# Side-chain substitutions in a nanobody against neutrophil immunoglobulin-like receptor 1

The target is neutrophil immunoglobulin-like receptor 1, isoform X1, from Mastomys coucha, possibly just one domain of it. The site is a patch of strands and their adjoining loops.

Target sequence: MIFTSTAVLCLGLTLGLRSLVLAGDPYSKPRLSVLDSSIVNAGENVTFQCISWQKYDVFILTKEGEPKFSRTLDSQYIFTGHLQAIFSVGPMTPSNSGTFRCYGYYKRNPQKWSMPSDPLEIHVSGEATPSMTQSIAQTLNYMP

Starting nanobody: EVQLVESGGGLVQAGGSLRLSCVASGIEIGDFIKAWYRQPPGNERDWVATITDSGTDYADSVKGRFTVSRDNAKNTLYLQMNSLEPEDTATYYCWDGLENIWGQGTLVTVSS

Predicted complex (target, then binder):
């Protein structure tokens, strides 16, 4: 009797909360990923994916500490119902290493961007890994 | 100090043309996203046009009539407005996405 009323109230609050979560903040953060590896060799391109369930019209890729860096692309639907943009950045140099984020916005109000994605670190190195190879060579050369 | 200053507004007959300018100081106009908005008298501010590294976008009501551009050497954002209609009457603002700042606005009045 009382439990039935309490259960109905809890279900109503849960449905109300679920409705708020489903309607959601229309500016929730997208997800930023690298499709290959976050550790890349100099001269290679990095392919970023910025993806969201939100129906953003445009995605923006930014780099921390480099306010002039930006890349924008119109979003595209994929088969899962998400919207995404695929950014190819490169050829990379070691100076391109750093922290990247993406945002989404709606064309009707480009002044208002989504929450930033979680940061993604990219490290750019030469093709050879000189620390391991050089260390072995130096050790062998030192042997009397 | 970062500033955006619009100019080029005025009174124009329907069917006429105007070019608005937005001169930037303290930022580079070629960096990041820039946009034009407008606020009709007694109404909310509406988006008009955007320029980014990948191109330009326009509100449906101005597409084909308005063109946004920028001249990095003059540090200036432009809005070329052609085939003006009385509904285009508004105060026009430029906006910078890098610092998230607005200009003071320039009034455009289109008489019928």
């Amino acid at each position: 009797m009382i439990f039935t009323s309490t259960a109905v109230l809890c279900l109503g609050l849960t449905l109300g909360l679920r409705s708020l979560v489903l309607a959601g903040d229309p500016y929730s953060k997208p997800r930023l990923s690298v499709l290959d590896s976050s550790i890349v060799n100099a001269g290679e391109n990095v392919t970023f994916q910025c993806i969201s369930w939100q129906k953003y019209d445009v995605f923006i890729l930014t780099k921390e500490g480099e306010p002039k860096f930006s890349r924008t692309l119109d979003s595209q639907y994929i088969f899962t119902g998400h919207l995404q943009a695929i950014f190819s950045v490169g050829p990379m140099t070691p100076s391109n290493s750093g922290t990247f984020r993406c945002y989404g916005y709606y064309k009707r109000n480009p002044q208002k961007w989504s929450m930033p994605s979680d940061p993604l670190e990219i490290h750019v190195s030469g093709e050879a890994t000189p620390s391991m190879t050089q260390s072995i060579a130096q050790t062998l050369n030192y042997m009397p | 100090e970062v500033q955006l200053v619009e100019s080029g507004g005025g009174l124009v007959q329907a069917g006429g043309s105007l070019r608005l300018s937005c001169v930037a100081s303290g930022i580079e106009i070629g960096d990041f996203i820039k946009a034009w908005y407008r606020q009709p008298p007694g109404n909310e501010r509406d988006w008009v046009a955007t320029i980014t590294d990948s191109g330009t976008d326009y509100a449906d009501s101005v597409k084909g009539r308005f063109t946004v551009s920028r001249d990095n050497a003059k540090n200036t954002l432009y809005l070329q407005m052609n085939s003006l209609e009385p509904e285009d009457t508004a105060t026009y603002y430029c906006w910078d996405g890098l610092e998230n700042i607005w200009g003071q606005g320039t009034l455009v009045t289109v008489s019928s």

Numbering is sequential along each chain and follows no antibody scheme. One side of the site runs from the target's Pro67 loop into the strand carrying Thr72, and the other from Tyr105 through a loop to Trp113.

All structures and binding outcomes here are computed predictions, with nothing measured at the bench. Each variant is made from, and compared with, the best design so far, called the incumbent.

## 1. p.Asn100Phe

Asn100 in the binder's CDR3 hydrogen-bonds to target Gln111. With phenylalanine there, the variant ranks far worse and has no reliable pose. The ring cannot keep that bond and may be too bulky.

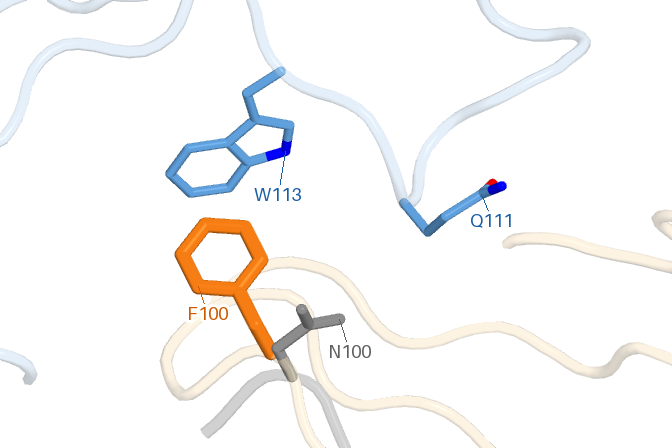
The p.Asn100Phe substitution, with the old side chain gray, the new one orange and target Gln111 and Trp113 blue. Throughout, dashed lines are the polar contacts of just the one model drawn; some don't hold up in repeat predictions, and the text doesn't count them.

## 2. p.Thr50Phe and p.Trp95Ser

Binder Thr50 grazes target Tyr105 and Pro110, while binder Trp95 rests against Pro110 and Gln111. Changing them to phenylalanine and serine is predicted to impair binding severely. No dependable complex emerges, and either crowding at 50 or lost aromatic surface at 95 could be responsible.

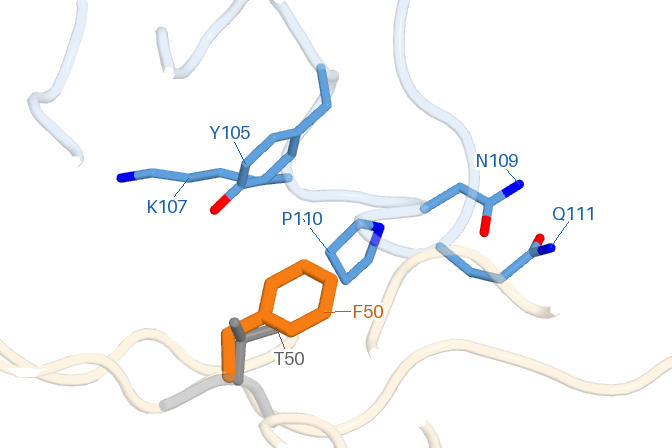
The p.Thr50Phe substitution, overlaid on the earlier pose, with target Tyr105, Lys107 and Pro110.

## 3. p.Ser54Asn

Ser54 in CDR2 hydrogen-bonds to the backbone and side chain of target Thr72. Asparagine ranks better, and this variant becomes the incumbent. Asn54 gives up those bonds and lies against target Thr72 and Leu73, so covering more of the strand may be worth more than serine's polar contacts.

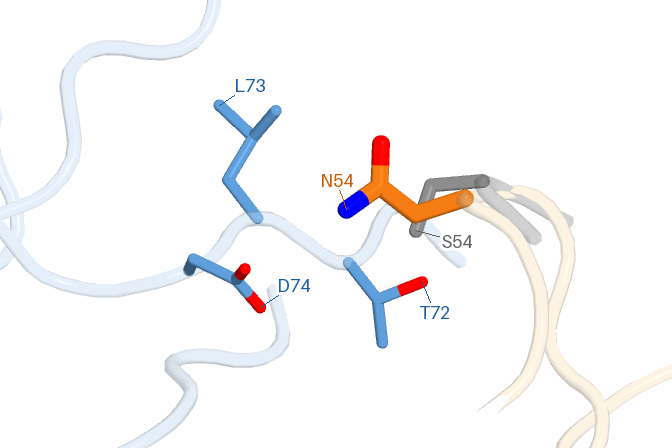
The p.Ser54Asn substitution beside target Thr72, Leu73 and Asp74.

## 4. p.Asp31Gly

Asp31 in CDR1 leans on target Lys68. Glycine ranks about the same and is not carried forward. Its backbone hydrogen-bonds to target Ser70, which perhaps offsets the lost side chain.

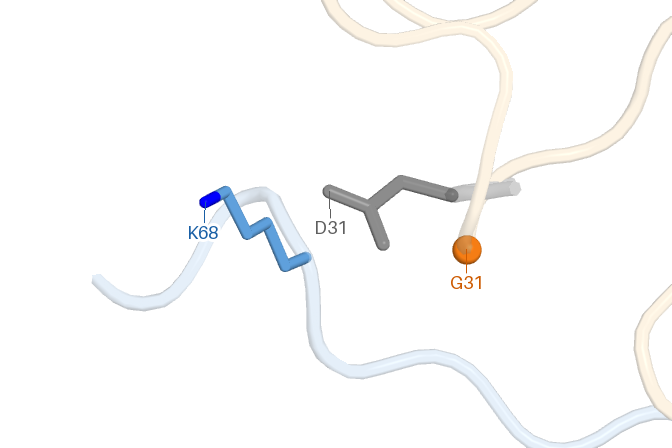
The p.Asp31Gly substitution near target Lys68.

## 5. p.Thr52Leu

Leucine replaces CDR2 Thr52, which sits against target Thr72. The variant is far inferior by the score and cannot be placed with confidence. Leucine is larger and lacks the hydroxyl, and either difference could matter so close to the strand.

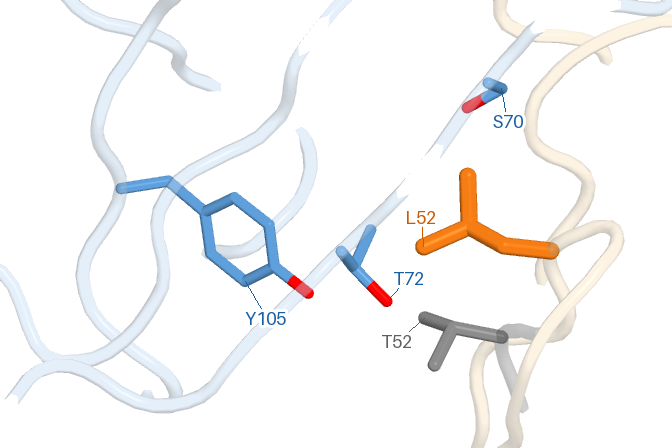
The p.Thr52Leu substitution with target Ser70, Thr72 and Tyr105.

## 6. p.Thr52Met

The same binder threonine, against target Thr72, now becomes flexible methionine. This ranks far worse, again without a settled pose. Since flexibility brings no rescue, the position probably needs something small or polar.

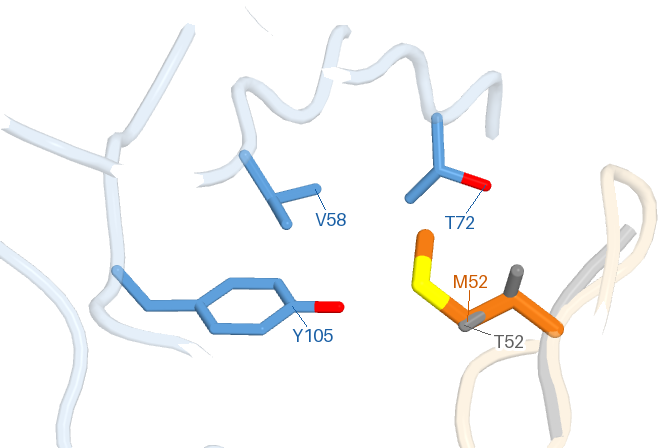
The p.Thr52Met substitution, overlaid on the earlier pose, with target Val58, Thr72 and Tyr105.

## 7. p.Asp53Gly and p.Asp57Met

In CDR2, Asp53 hydrogen-bonds to the backbone and side chain of target Thr72, and Asp57 forms a salt bridge with target Lys107, near the target's like-charged Asp74. Replacing both is predicted to impair binding greatly, and the pose is uncertain. Any relief of repulsion seems outweighed by the lost polar contacts, though the two substitutions cannot be separated.

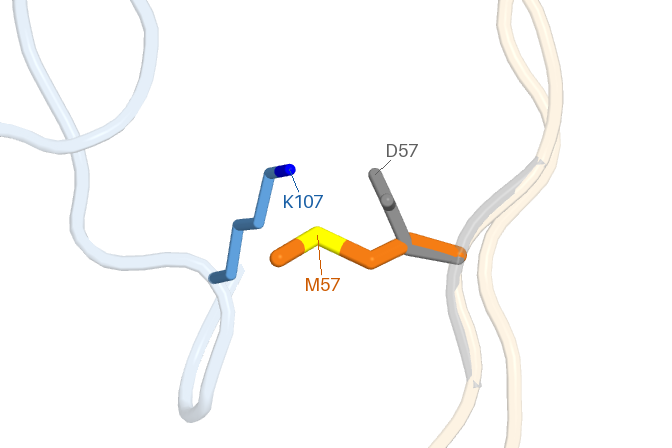
The p.Asp57Met substitution, overlaid on the earlier pose, with target Lys107.

## 8. p.Leu98Asp

Leu98 in CDR3 lies on target Pro67. Aspartate ranks far worse and yields no convincing complex. A carboxylate is costly to strip of water and is probably a poor partner for the nonpolar proline ring.

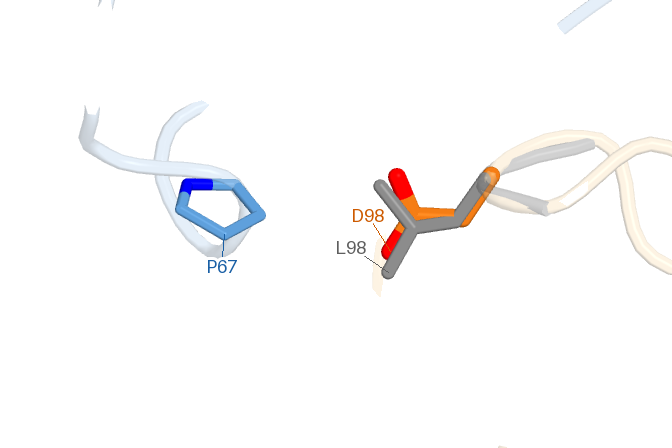
The p.Leu98Asp substitution, overlaid on the earlier pose, with target Pro67.

## 9. p.Leu98Phe

Here the binder leucine on target Pro67 becomes phenylalanine. The substitution is predicted to improve binding and joins Asn54 in the incumbent. Phe98 meets the same proline, so the gain may come from a better fit, as aromatic faces often pair well with proline rings.

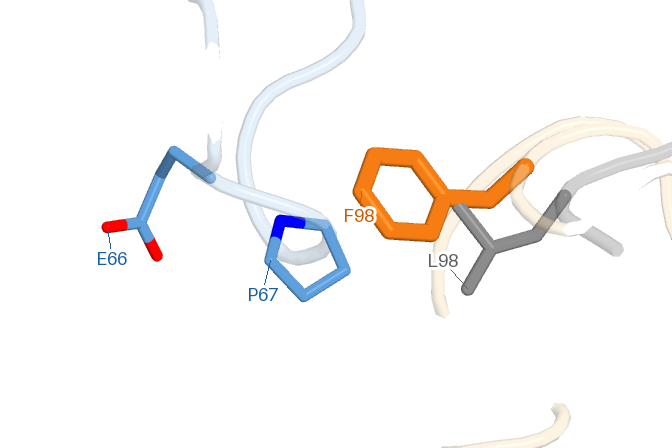
The p.Leu98Phe substitution beside target Glu66 and Pro67.

## 10. p.Ile33Leu

Ile33 in CDR1 contacts target Tyr105. Its isomer leucine is far inferior by the score. Yet Leu33 keeps Tyr105 and adds target Trp113, while binder Thr52 gains a hydrogen bond to target Thr72. The contacts do not explain this result.

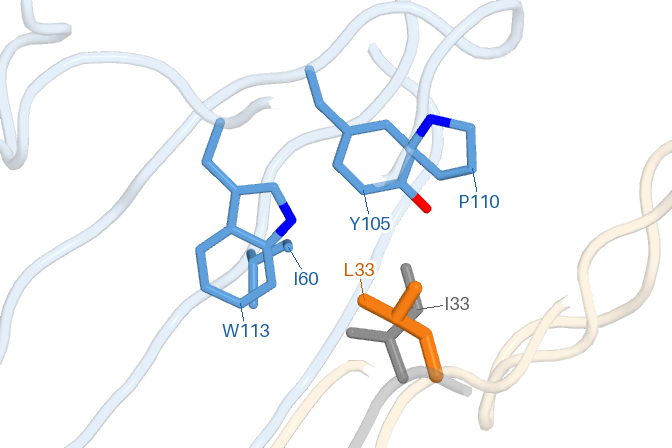
The p.Ile33Leu substitution among target Ile60, Tyr105, Pro110 and Trp113.

## 11. p.Gly97Leu

Gly97 in CDR3 has no persistent contact with the target. Leucine there ranks far worse, leaving no trustworthy pose. The loop may need glycine's backbone freedom, or simply lack room for a side chain.

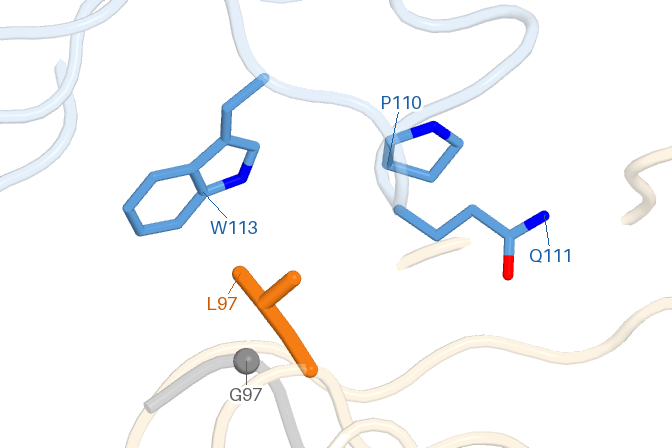
The p.Gly97Leu substitution with target Pro110, Gln111 and Trp113.

## 12. p.Asp53Phe and p.Phe98Leu

Binder Asp53 touches target Arg71 and hydrogen-bonds to Thr72, while binder Phe98 covers target Pro67. Together the substitutions are predicted to impair binding sharply, with no reliable placement. Leu98 supported a pose in earlier designs, so suspicion falls on losing the aspartate, although the reversion probably costs something too.

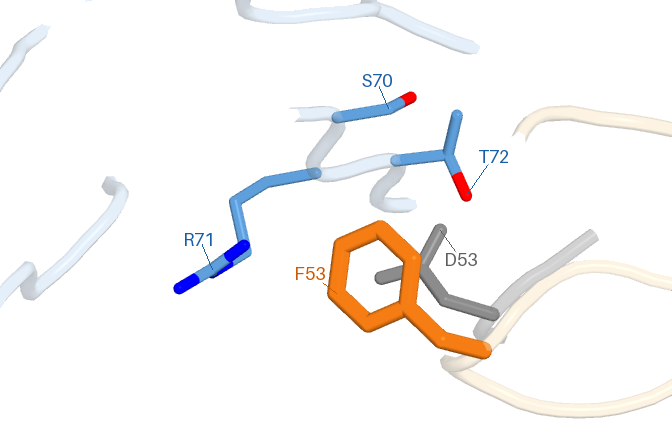
The p.Asp53Phe substitution beside target Ser70, Arg71 and Thr72.

## 13. p.Asp31Glu and p.Asp53His

In this incumbent, Asp31 forms a salt bridge with target Lys68, and Asp53 holds target Thr72. The variant with glutamate and histidine ranks far worse, and its pose is unresolved. Glutamate preserves the charge, which makes histidine the likelier cause, but neither is tested alone.

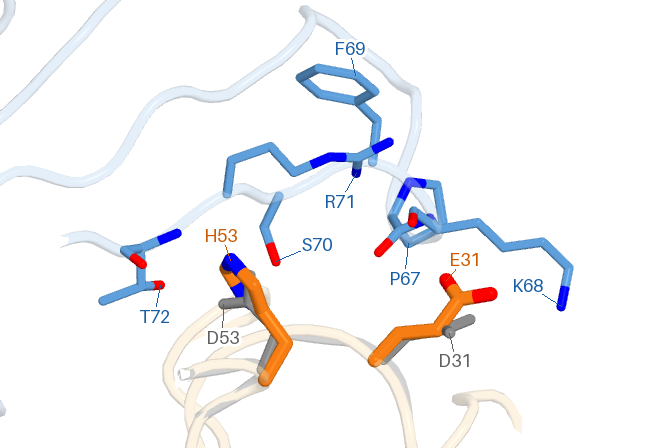
The p.Asp53His and p.Asp31Glu substitutions, overlaid on the earlier pose, along target Pro67 to Thr72.

## 14. p.Asn54Gly

Binder Asn54 lies along target Thr72 and Leu73. Removing its side chain is inferior by the score. Gly54 only brushes Thr72, and the binder also loses Asp31's salt bridge and the hydrogen bonds from Tyr37 to target Asn109 and from Asn100 to target Gln111. Asparagine may therefore help seat the whole nanobody.

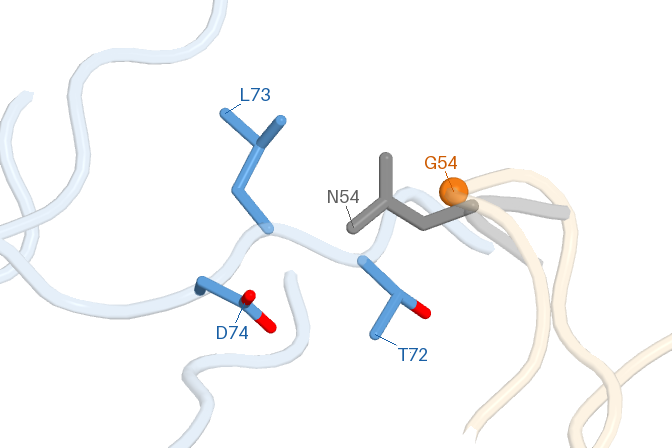
The p.Asn54Gly substitution beside target Thr72, Leu73 and Asp74.

## 15. p.Asp31Ile and p.Asp53Gly

The binder aspartates paired with target Lys68 and Thr72 become isoleucine and glycine. The result ranks far worse and gives no credible complex. Position 31 tolerated losing its charge in an earlier background, which points toward position 53 without proving it.

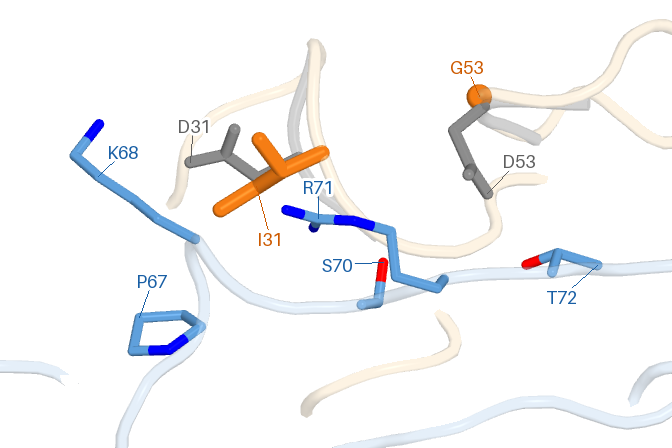
The p.Asp53Gly and p.Asp31Ile substitutions, overlaid on the earlier pose, with target Lys68, Arg71 and Thr72.

## 16. p.Phe98Tyr and p.Glu99Tyr

In CDR3, Phe98 rests on target Pro67, and Glu99 has no lasting target contact. The double tyrosine variant is superior by the score and becomes the incumbent. Tyr98 reaches target Glu66 as well as Pro67, Tyr99 skims Pro67, and binder Phe32 picks up target Phe69. Broader coverage of the loop could help, as could removing a negative charge from this neighborhood, so neither substitution takes sole credit.

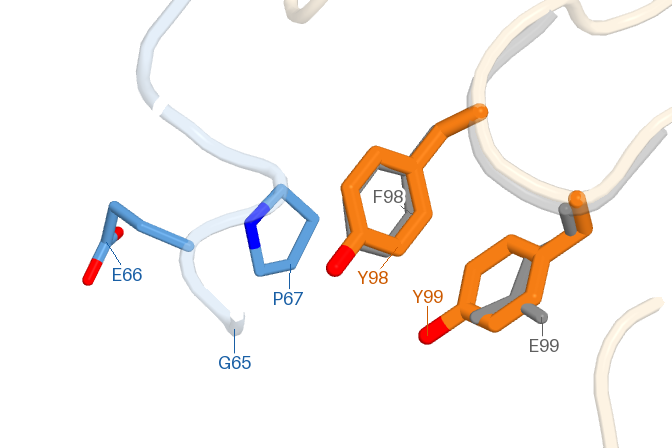
The p.Phe98Tyr and p.Glu99Tyr substitutions with target Gly65, Glu66 and Pro67.

## 17. p.Lys34Leu

Lys34 in CDR1 makes no consistent target contact. Leucine ranks worse. It makes none either, but its neighbors shift: binder Asp31 loses target Lys68, Phe32 trades target Thr62 for Arg71, and Ile33 gains target Ile60 and Thr72. The lysine probably helps position CDR1 indirectly.

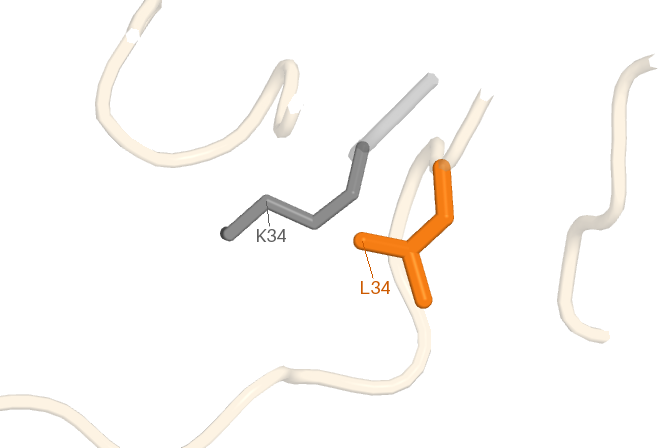
The p.Lys34Leu substitution, with no target residue close enough to draw.

## 18. p.Asp53Glu and p.Tyr98Phe

Binder Asp53 nestles against target Arg71 and Thr72, hydrogen-bonding to the latter, and binder Tyr98 spans target Glu66 and Pro67. The two substitutions are predicted to impair binding greatly. Glu53 keeps the hydrogen bonds but not the packing, and Phe98 retains only Pro67. Binder Asp31 and Phe32 also lose target Lys68 and Thr62, respectively. The longer acid may displace the nanobody, though the missing tyrosine hydroxyl may contribute.

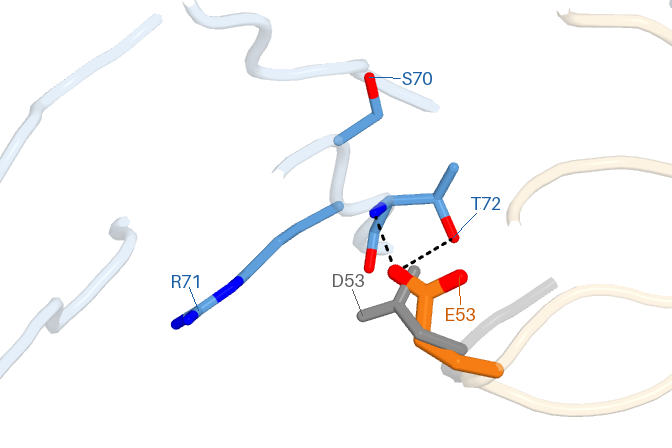
The p.Asp53Glu substitution beside target Ser70, Arg71 and Thr72.

## The final design and what the target favors

The best design is variant 16, which carries p.Ser54Asn, p.Leu98Tyr and p.Glu99Tyr relative to the start. It ranks far better than the starting nanobody, and its interface is confidently predicted.

Final sequence: EVQLVESGGGLVQAGGSLRLSCVASGIEIGDFIKAWYRQPPGNERDWVATITDNGTDYADSVKGRFTVSRDNAKNTLYLQMNSLEPEDTATYYCWDGYYNIWGQGTLVTVSS

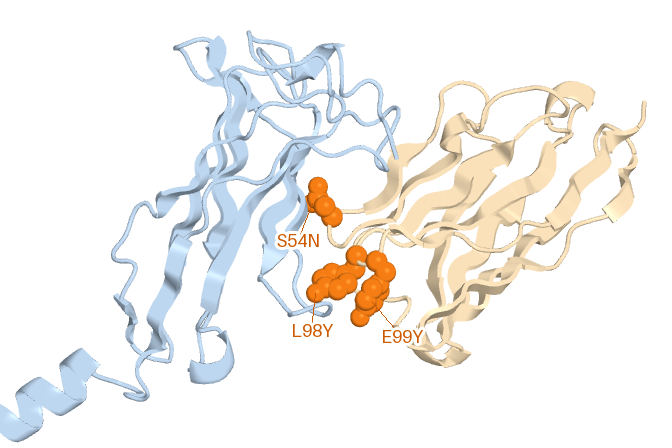
The final complex, with the target pale blue, the binder pale orange and side chains that differ from the start as orange spheres.

Along the target's Thr72 strand, the predictions favor compact polar side chains in CDR2: Thr52, Asp53 and Asn54. At the target's Pro67 loop they favor an aromatic residue at binder position 98, with Tyr98 and Tyr99 the best pairing tried. Between these, binder Phe32 and Ile33 form a hydrophobic center against target Ile60, Phe69, Tyr105 and Trp113. Binder Asp31 pairs with target Lys68, though glycine was tolerated there earlier.

The target's Lys107 to Gln111 loop is held in the model by binder Tyr37, Trp47, Trp95 and Trp102, along with the Asp57 salt bridge and the Asn100 hydrogen bond. Of these, only Asn100 was changed alone, and the three framework aromatics were never varied.

The predictions disfavor larger hydrophobic residues at binder positions 52 and 100, aspartate at 98, glycine at 54, and leucine in place of Ile33, Lys34 or Gly97, even though the last two make no steady contact. Every variant lacking Asp53 ranks far worse, always alongside a second substitution, so keeping it is the cautious reading.